# Substitutions in a minibinder against cytidylate kinase

The target is cytidylate kinase from Amycolatopsis: MARKNKVLISGWTAAGKTTHARLAAAELGWTYLDMSPVMKELTAVNGSRDWTPEQDDIRRRNRAIDIEADRRMLEMVSSGSSIIVDAWLQPWLYRSASAVRLWLGSSRTARTRKCAVSGLRHHEHLSGRQAAKVIRRKDGFARRQFARLYGIRFGYDPTLFDLHIDNSAYIAETSIAASDAGIREFQPVLMRRLEALLEAGSRR

The starting design is this 79-residue minibinder: MDEVVKEFYEFVEKHKNDPSFKKIIKKVAKKLGKDNKRIEKLLSHVADNPDALETLFHSFSEEEQKEILKKLKEEAKKQ

This is the structural model for those sequences.
């Protein structure tokens, strides 16, 4: 009975959630939603990046910011149709059968490469060790915050997610060209799996 | 907005400044925890934060939401 009209994408830092969520929204003709605009508004931090250490510092001091951001996102998800949601915790917070819950898996090695490539795109040259440290810091902060706020243990949960897809093989080296090629190669794989789930839900 | 969620928000708004609010949430969490440990763990965790409680309520199934709200209303009447 329930039609699948929402996709909620989660995964660890640098798994490619934002990139692939935006591409999926464009391919489906759906709306892309993420936490970044809400978080920038609530922390009053301006800039071109989706995340900054300054935002993390503000959030660390004031749990109410994260709670309000989650609430605003949840209201948009609940009222929305034909949406792709790039948010860490929304799969746990929005439990309706109308959503496909997707965990985007990526090995530590692949995520480290993608993190370093993200640095290159912003003219920041991170060693592999430095990129790994960024990932550990962001993942650790997110894990600790979700446990503090709601008692939720963040991570892949096969009882919660409808789809688990791994993109580890799609970045063999730390370069913008390799990352772009991997994105182009992986996206059709993701969309075939996702569309199959969306079609199965709509046959009813 | 789902009717059960709307009623839950109204319940929290009505009771959140009551000194007994935290006790009501925790007591219901323990009662429901006999059959559902996840409900007990999560409700107990957020009992002292009405905003987190409202957000977390969405993480429960519709059936769980109805049972939580029913038990909260019953417990609040005893106060």
């Amino acid at each position: 009975m329930a039609r699948k009209n929402k996709v909620l994408i989660s995964g660890w830092t640098a798994a490619g959630k934002t990139t692939h969520a935006r591409l999926a929204a464009a391919e489906l003709g759906w709306t892309y939603l993420d936490m970044s605009p809400v978080m920038k508004e609530l922390t009053a931090v301006n800039g071109s990046r989706d995340w900054t250490p300054e935002q993390d510092d503000i959030r660390r001091r004031n749990r109410a910011i994260d709670i309000e951001a989650d609430r605003r996102m949840l209201e948009m998800v609940s009222s929305g149709s034909s949406i792709i949601v790039d948010a860490w915790l929304q799969p746990w917070l929005y439990r309706s059968a109308s959503a496909v819950r997707l965990w985007l898996g990526s090995s530590r090695t692949a995520r480290t490469r993608k993190c370093a490539v993200s640095g290159l795109r912003h003219h920041e040259h991170l060693s592999g060790r430095q990129a790994a440290k960024v990932i550990r810091r962001k993942d650790g902060f997110a894990r600790r915050q979700f446990a503090r706020l709601y008692g939720i243990r963040f991570g892949y949960d096969p009882t919660l997610f409808d789809l688990h897809i791994d993109n580890s093989a799609y970045i063999a080296e730390t370069s913008i060209a390799a990352s772009d090629a991997g994105i182009r190669e992986f996206q059709p794989v993701l969309m075939r799996r996702l569309e199959a789930l969306l079609e199965a839900g709509s046959r009813r | 907005m789902d009717e059960v969620v709307k009623e839950f928000y109204e319940f929290v708004e009505k009771h959140k400044n009551d000194p007994s609010f935290k006790k009501i949430i925790k007591k219901v969490a323990k009662k429901l925890g006999k059959d559902n440990k996840r409900i007990e763990k999560l409700l107990s965790h957020v009992a002292d934060n009405p905003d987190a409680l409202e957000t977390l309520f969405h993480s429960f199934s519709e059936e769980e939401q109805k049972e939580i709200l029913k038990k909260l209303k019953e417990e609040a009447k005893k106060q």

The structures and outcomes described here are predictions from a structural model, and none has been verified by experiment.

Variant 1. With L42I and L56F in the binder, the predicted complex seems more loosely bound than that of the starting design. L42I moves a side-chain branch closer to the backbone in helix 3, and L56F puts an aromatic ring on helix 4. Neither design settles into a reliable position on the target, so there are no contacts to explain the difference. The starting design remains the best design so far.

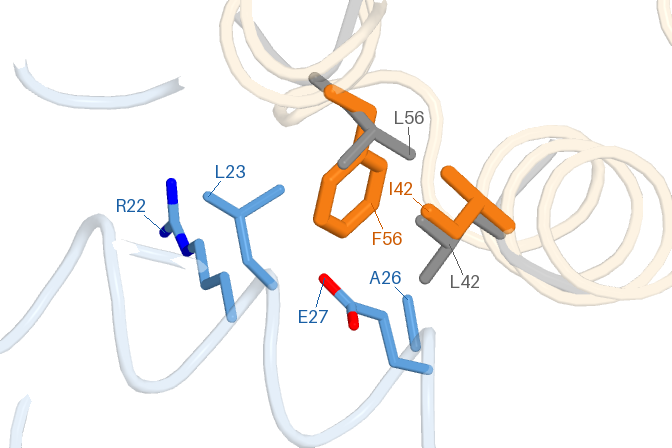
L42I and L56F near target R22, L23, A26 and E27, with the old binder laid onto the new pose; in the close-ups, old side chains are gray, new ones orange and target residues blue. Dashes in these pictures mark polar contacts in a single prediction; some don't hold up in repeat predictions, and the text doesn't count them.

Variant 2. Bearing the R38S and D51E substitutions, the binder is predicted to bind the target less strongly. The first removes a positive charge from helix 3, and the second lengthens an acidic side chain on helix 4. The binder's placement stays uncertain and neither change can be singled out. Both are dropped.

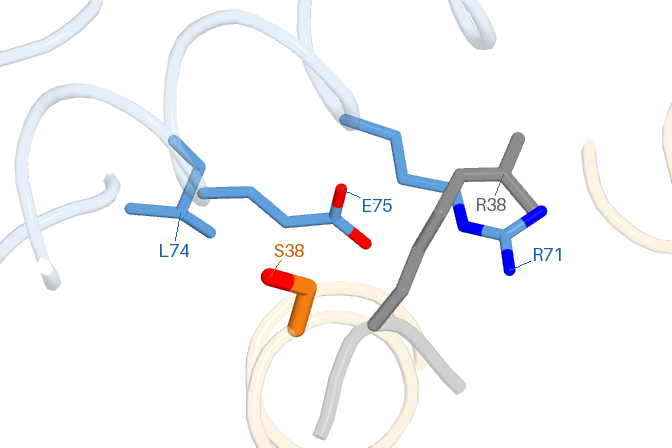
R38S near target R71, L74 and E75, with the old binder laid onto the new pose.

Variant 3. Relative to the best design so far, S59Q is expected to make a poorer binder. Glutamine offers a longer reach for hydrogen bonding from helix 4, but the model finds no dependable partner for it. Serine stays.

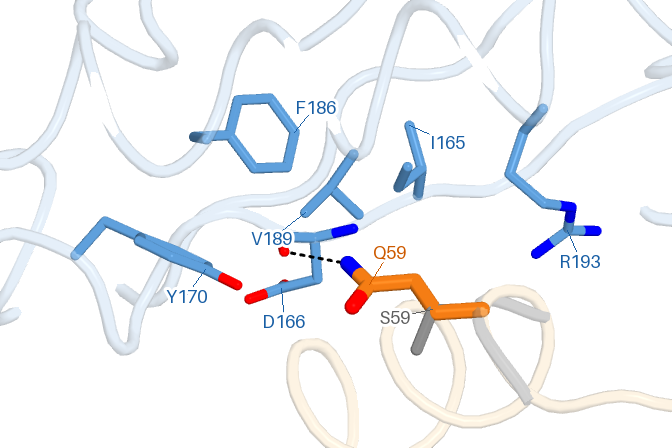
S59Q near target I165, D166, Y170, F186, V189 and R193, with the old binder laid onto the new pose.

Variant 4. The pair D51N and F60W is predicted to reduce affinity. Helix 4 loses a negative charge, and the loop after it gains a larger aromatic group. With no settled complex before or after, the cause is unclear, and neither substitution is kept.

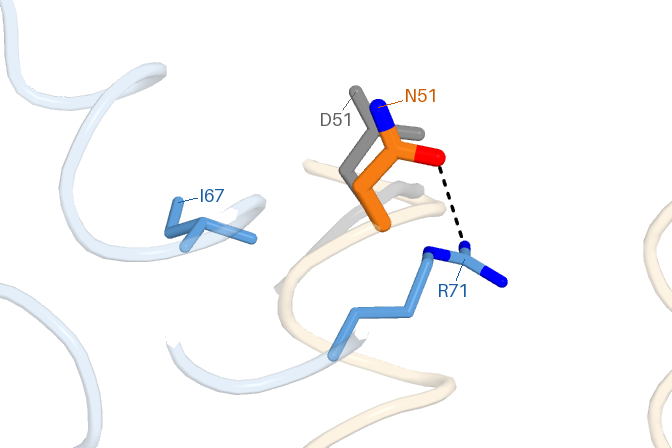
D51N with target I67 and R71.

Variant 5. If you make V46F in this binder, predicted binding to the target goes down. A phenylalanine on helix 3 adds hydrophobic surface, but such surface generally helps only when it meets a matching shape. No trustworthy fit emerges, and V46 is retained.

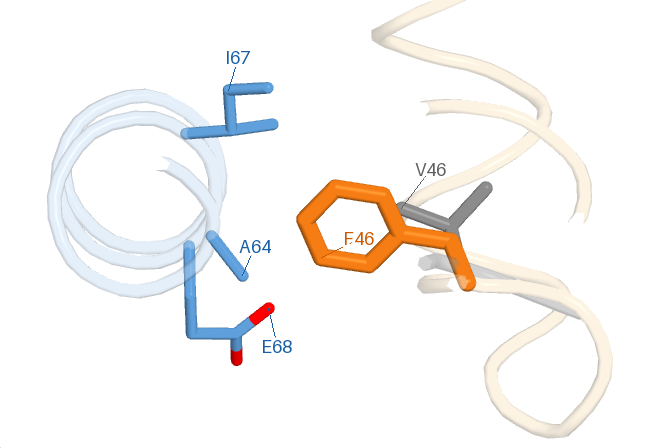
V46F near target A64, I67 and E68, with the old binder laid onto the new pose.

Variant 6. The variant with R38N and V46Y shows poorer predicted binding. On helix 3, a neutral amide replaces arginine, and position 46 again receives a ring, this time with a hydroxyl. The docking remains too uncertain to supply a reason, and both changes are set aside.

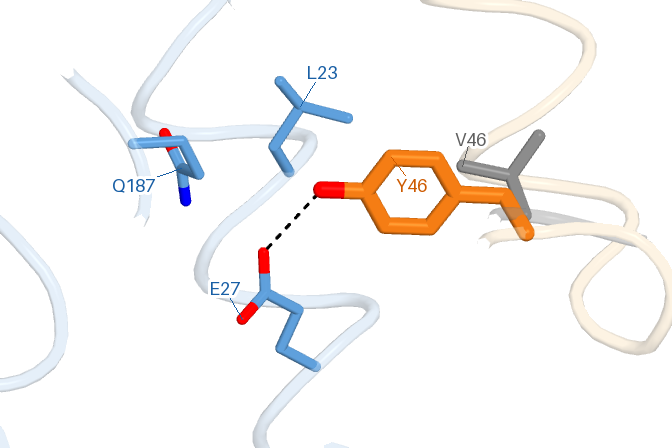
V46Y near target L23, E27 and Q187, with the old binder laid onto the new pose.

Variant 7. With A52F, the modelled complex seems more loosely bound. A small methyl group on helix 4 becomes a bulky ring, and the binder still has no well-defined site. The starting sequence is still the best design so far.

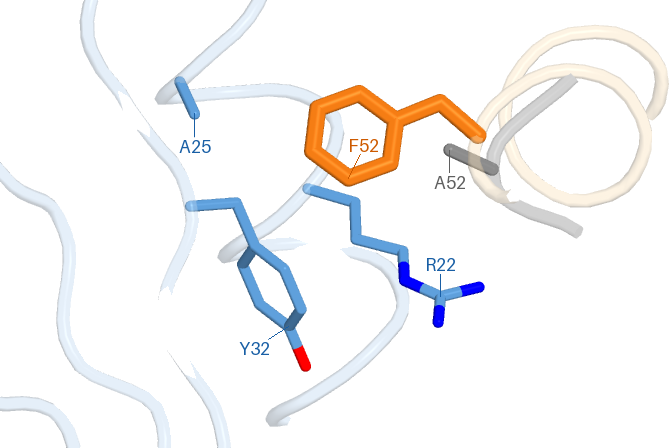
A52F near target R22, A25 and Y32, with the old binder laid onto the new pose.

Variant 8. Bearing T55V and L56A, the binder is predicted to bind the target more strongly. A credible complex now appears, in which the binder's V55, on helix 4, rests against target L93 and Y150, while A56 just grazes Y150. Valine has nearly the shape of threonine, with a methyl in place of the hydroxyl, so it plausibly suits this nonpolar patch better. Shortening residue 56 may also let the helix approach the tyrosine. Because the substitutions arrive together, neither can take the credit alone. Both are carried forward in the new best design so far.

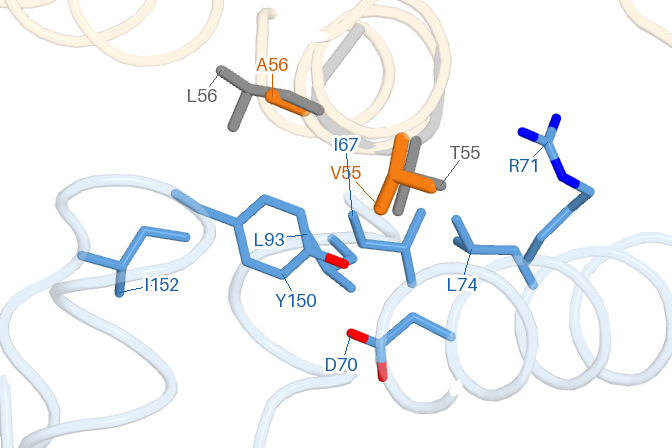
T55V and L56A with target I67, D70, R71, L74, L93, Y150 and I152.

Variant 9. Relative to the best design so far, E54W makes a poorer binder in the prediction. E54, on helix 4, has no persistent contact with the target, yet with tryptophan there the binder loses its defined placement. The contacts do not explain this, although the added bulk or the lost charge could matter. The substitution is discarded.

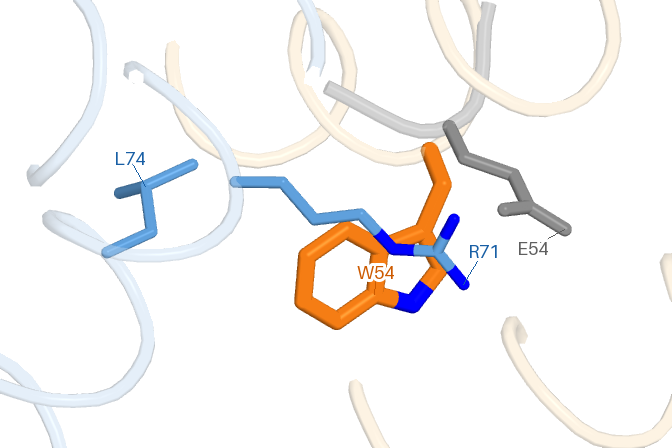
E54W with target R71 and L74.

Variant 10. Together, R38F and E54A are computed to reduce affinity. The binder's R38 lies near target R95, so removing its positive charge might be expected to relieve repulsion, and E54 has no lasting partner to lose. Even so, the model can no longer place the binder reliably. An awkward-looking charge pair is thus no guarantee of an easy gain, though the E54A change may be masking one. Neither substitution is kept.

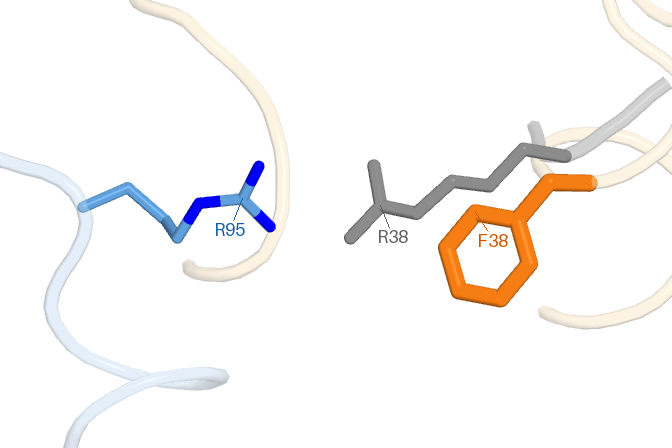
R38F with target R95, with the variant laid onto the earlier design's pose.

Variant 11. If you make V55M, predicted binding goes up. The binder's valine touches target L93 and Y150. Methionine keeps Y150, gives up L93, and reaches D70, R71 and L74 on a target helix. Its long, flexible side chain can lie against leucine and the carbon portions of charged residues, and that wider coverage probably accounts for the gain. M55 joins the best design so far.

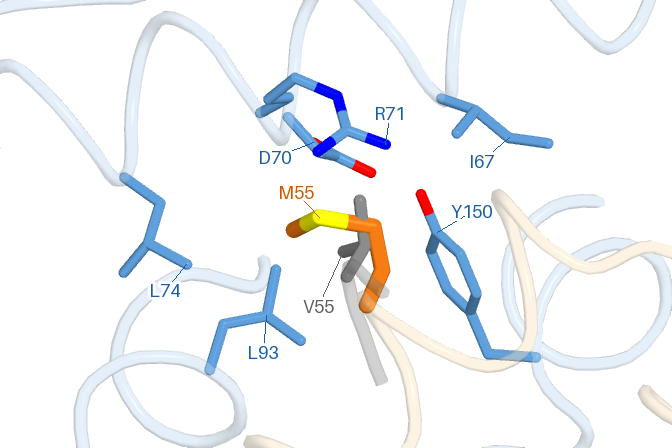
V55M with target I67, D70, R71, L74, L93 and Y150.

Variant 12. The variant combining H45R and M55V shows far poorer predicted binding. Before the change, the binder's H45, on helix 3, hydrogen-bonds to the backbone of target A147 and R148 and nestles against R148, Y150 and G151. Afterwards no reliable complex remains. M55V alone would simply restore variant 8, which does dock, so the loss of docking points to H45R. A compact ring probably fits this helix end in a way that a long, charged arginine cannot, especially beside target R148. The design keeps H45 and M55.

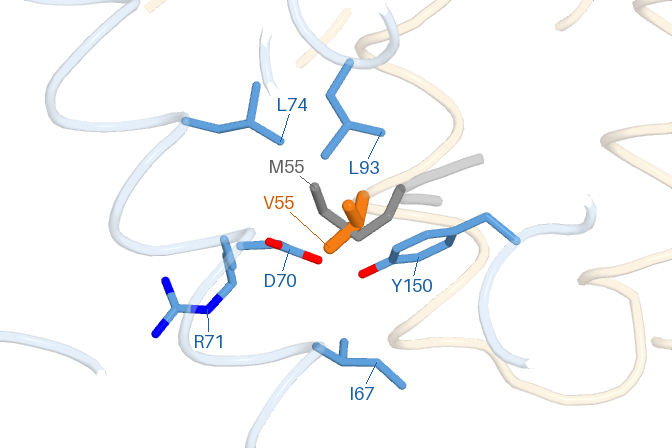
M55V with target I67, D70, R71, L74, L93 and Y150.

Variant 13. With H58W and F60W, the predicted complex seems much more loosely bound. The binder's H58, on helix 4, sits against target L74 and L93, while F60 in the following loop only brushes target R95. With tryptophan at both positions, the binder's placement becomes uncertain. Crowding against the leucines is one possibility, but the larger ring at 60 could also disturb the binder itself. Both substitutions are rejected.

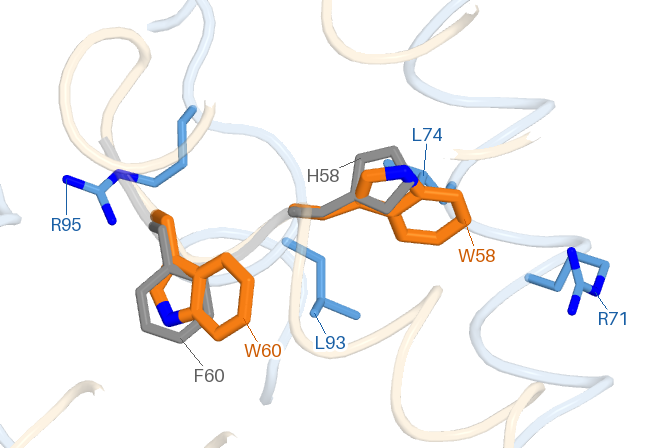
H58W and F60W with target R71, L74, L93 and R95, with the variant laid onto the earlier design's pose.

Variant 14. Bearing L53A and M55V, the binder is predicted to bind the target much more strongly. Residue 53, on helix 4, makes no sustained target contact as either leucine or alanine. At 55, valine keeps target R71 and Y150 and regains L93, while letting go of D70 and L74. Elsewhere, the binder's H45 adds hydrogen bonds to the backbone of target L149 and G151, and its N49 gains one to target R63. In exchange, the binder's V46 leaves target Y150, and its D51 and E54 lose the salt bridges they make to target R71 in the methionine design.

This sequence differs from variant 8 only by L53A, and it surpasses variant 11, which itself surpasses variant 8. That comparison credits L53A with the advance. Its effect appears indirect: a smaller side chain may let the binder's helices settle differently and seat H45 better. Both substitutions are carried forward in the best design so far.

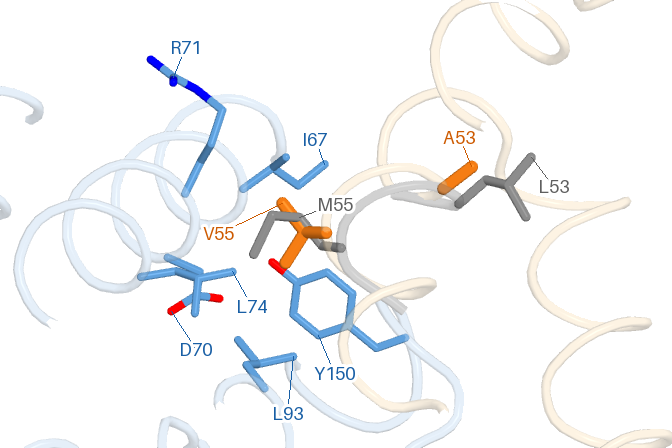
M55V and L53A with target I67, D70, R71, L74, L93 and Y150.

Variant 15. Relative to the best design so far, A56V is expected to make a far poorer binder. The binder's A56 now lies directly against target Y150, and with valine there the model finds no convincing complex. The likely reason is too little room for a branched side chain, which is consistent with the lack of defined docking in the designs carrying leucine or phenylalanine here. Alanine stays.

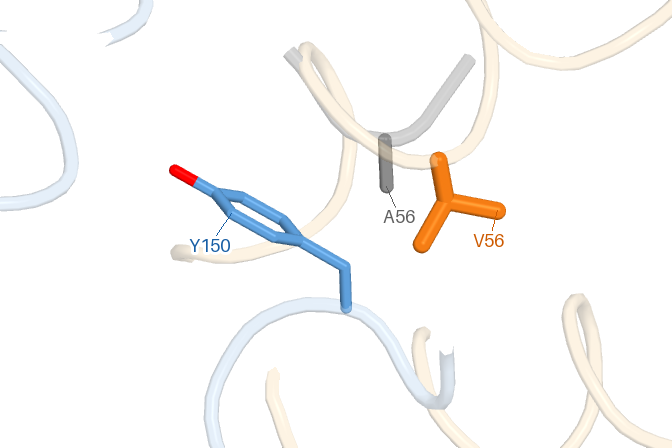
A56V with target Y150, with the variant laid onto the earlier design's pose.

Variant 16. The pair L42H and S59D is predicted to reduce affinity greatly. Beforehand, the binder's L42 lies against target G151, and the backbone of its S59 hydrogen-bonds to target R95. The variant docks differently. Its H42 touches and hydrogen-bonds to target D166. Its D59 lies against target I165 and D166, hydrogen-bonds to their backbone and to H164, and forms a salt bridge with R193. These polar contacts look attractive, but they apparently do not make up for leaving the earlier site. The two substitutions cannot be judged separately, and neither is kept.

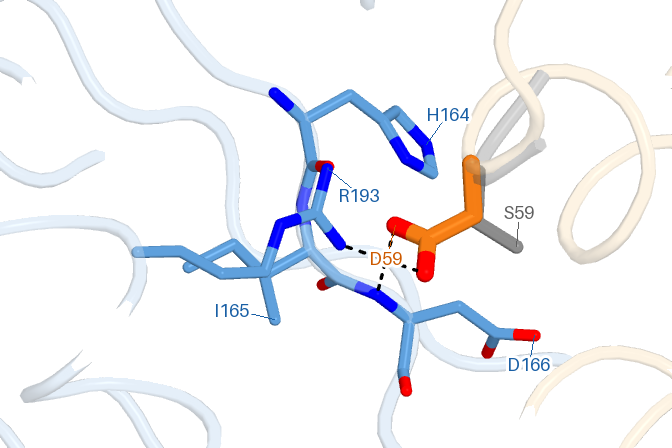
S59D near target H164, I165, D166 and R193, with the old binder laid onto the new pose.

The best design overall is variant 14, which carries L53A, T55V and L56A. It is predicted to bind far better than the starting design, through a confidently modelled interface. Its sequence is: MDEVVKEFYEFVEKHKNDPSFKKIIKKVAKKLGKDNKRIEKLLSHVADNPDAAEVAFHSFSEEEQKEILKKLKEEAKKQ

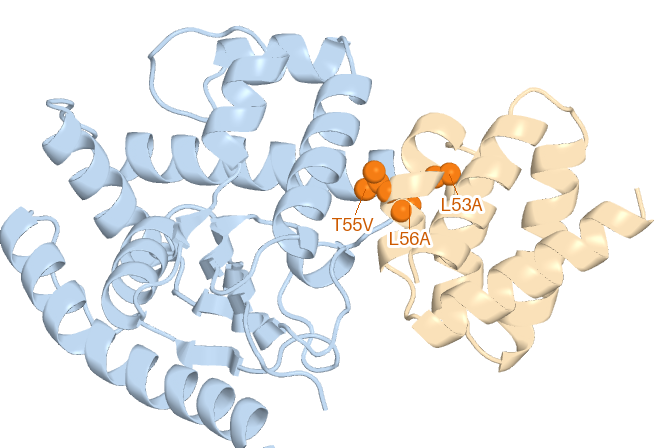
The whole final complex, with the target pale blue, the binder pale orange and the side chains that differ from the start shown as orange spheres.

For this target, the predictions favor a binder that brings helices 3 and 4 close around target Y150. On helix 4, that means small residues at binder positions 52 and 56: A52 meets target I67 and Y150, and A56 meets Y150. Position 55 suits a nonpolar side chain against target R71, Y150 and the nearby leucines. Valine serves in the final design; methionine does better when 53 is leucine and is untested when it is alanine. Alanine is favored over leucine at 53, even though it has no steady contact with the target.

On helix 3, the predictions favor histidine at 45, where it hydrogen-bonds to the backbone of target A147, R148, L149 and G151, with L42 also covering G151. Around this center, the binder's H58 rests on target L74 and L93, N49 and D51 engage target R63 through a hydrogen bond and a salt bridge, and the backbone of S59 bonds to target R95. These supporting residues are reasonable to keep, although their individual contributions are not isolated in the docked complex.

The predictions argue against valine at 56 and probably anything larger, arginine at 45, tryptophan at 54, and the pairs H58W with F60W and L42H with S59D. Every variant that introduces a large aromatic residue fares worse, so a close fit with modest side chains looks more promising here than added bulk.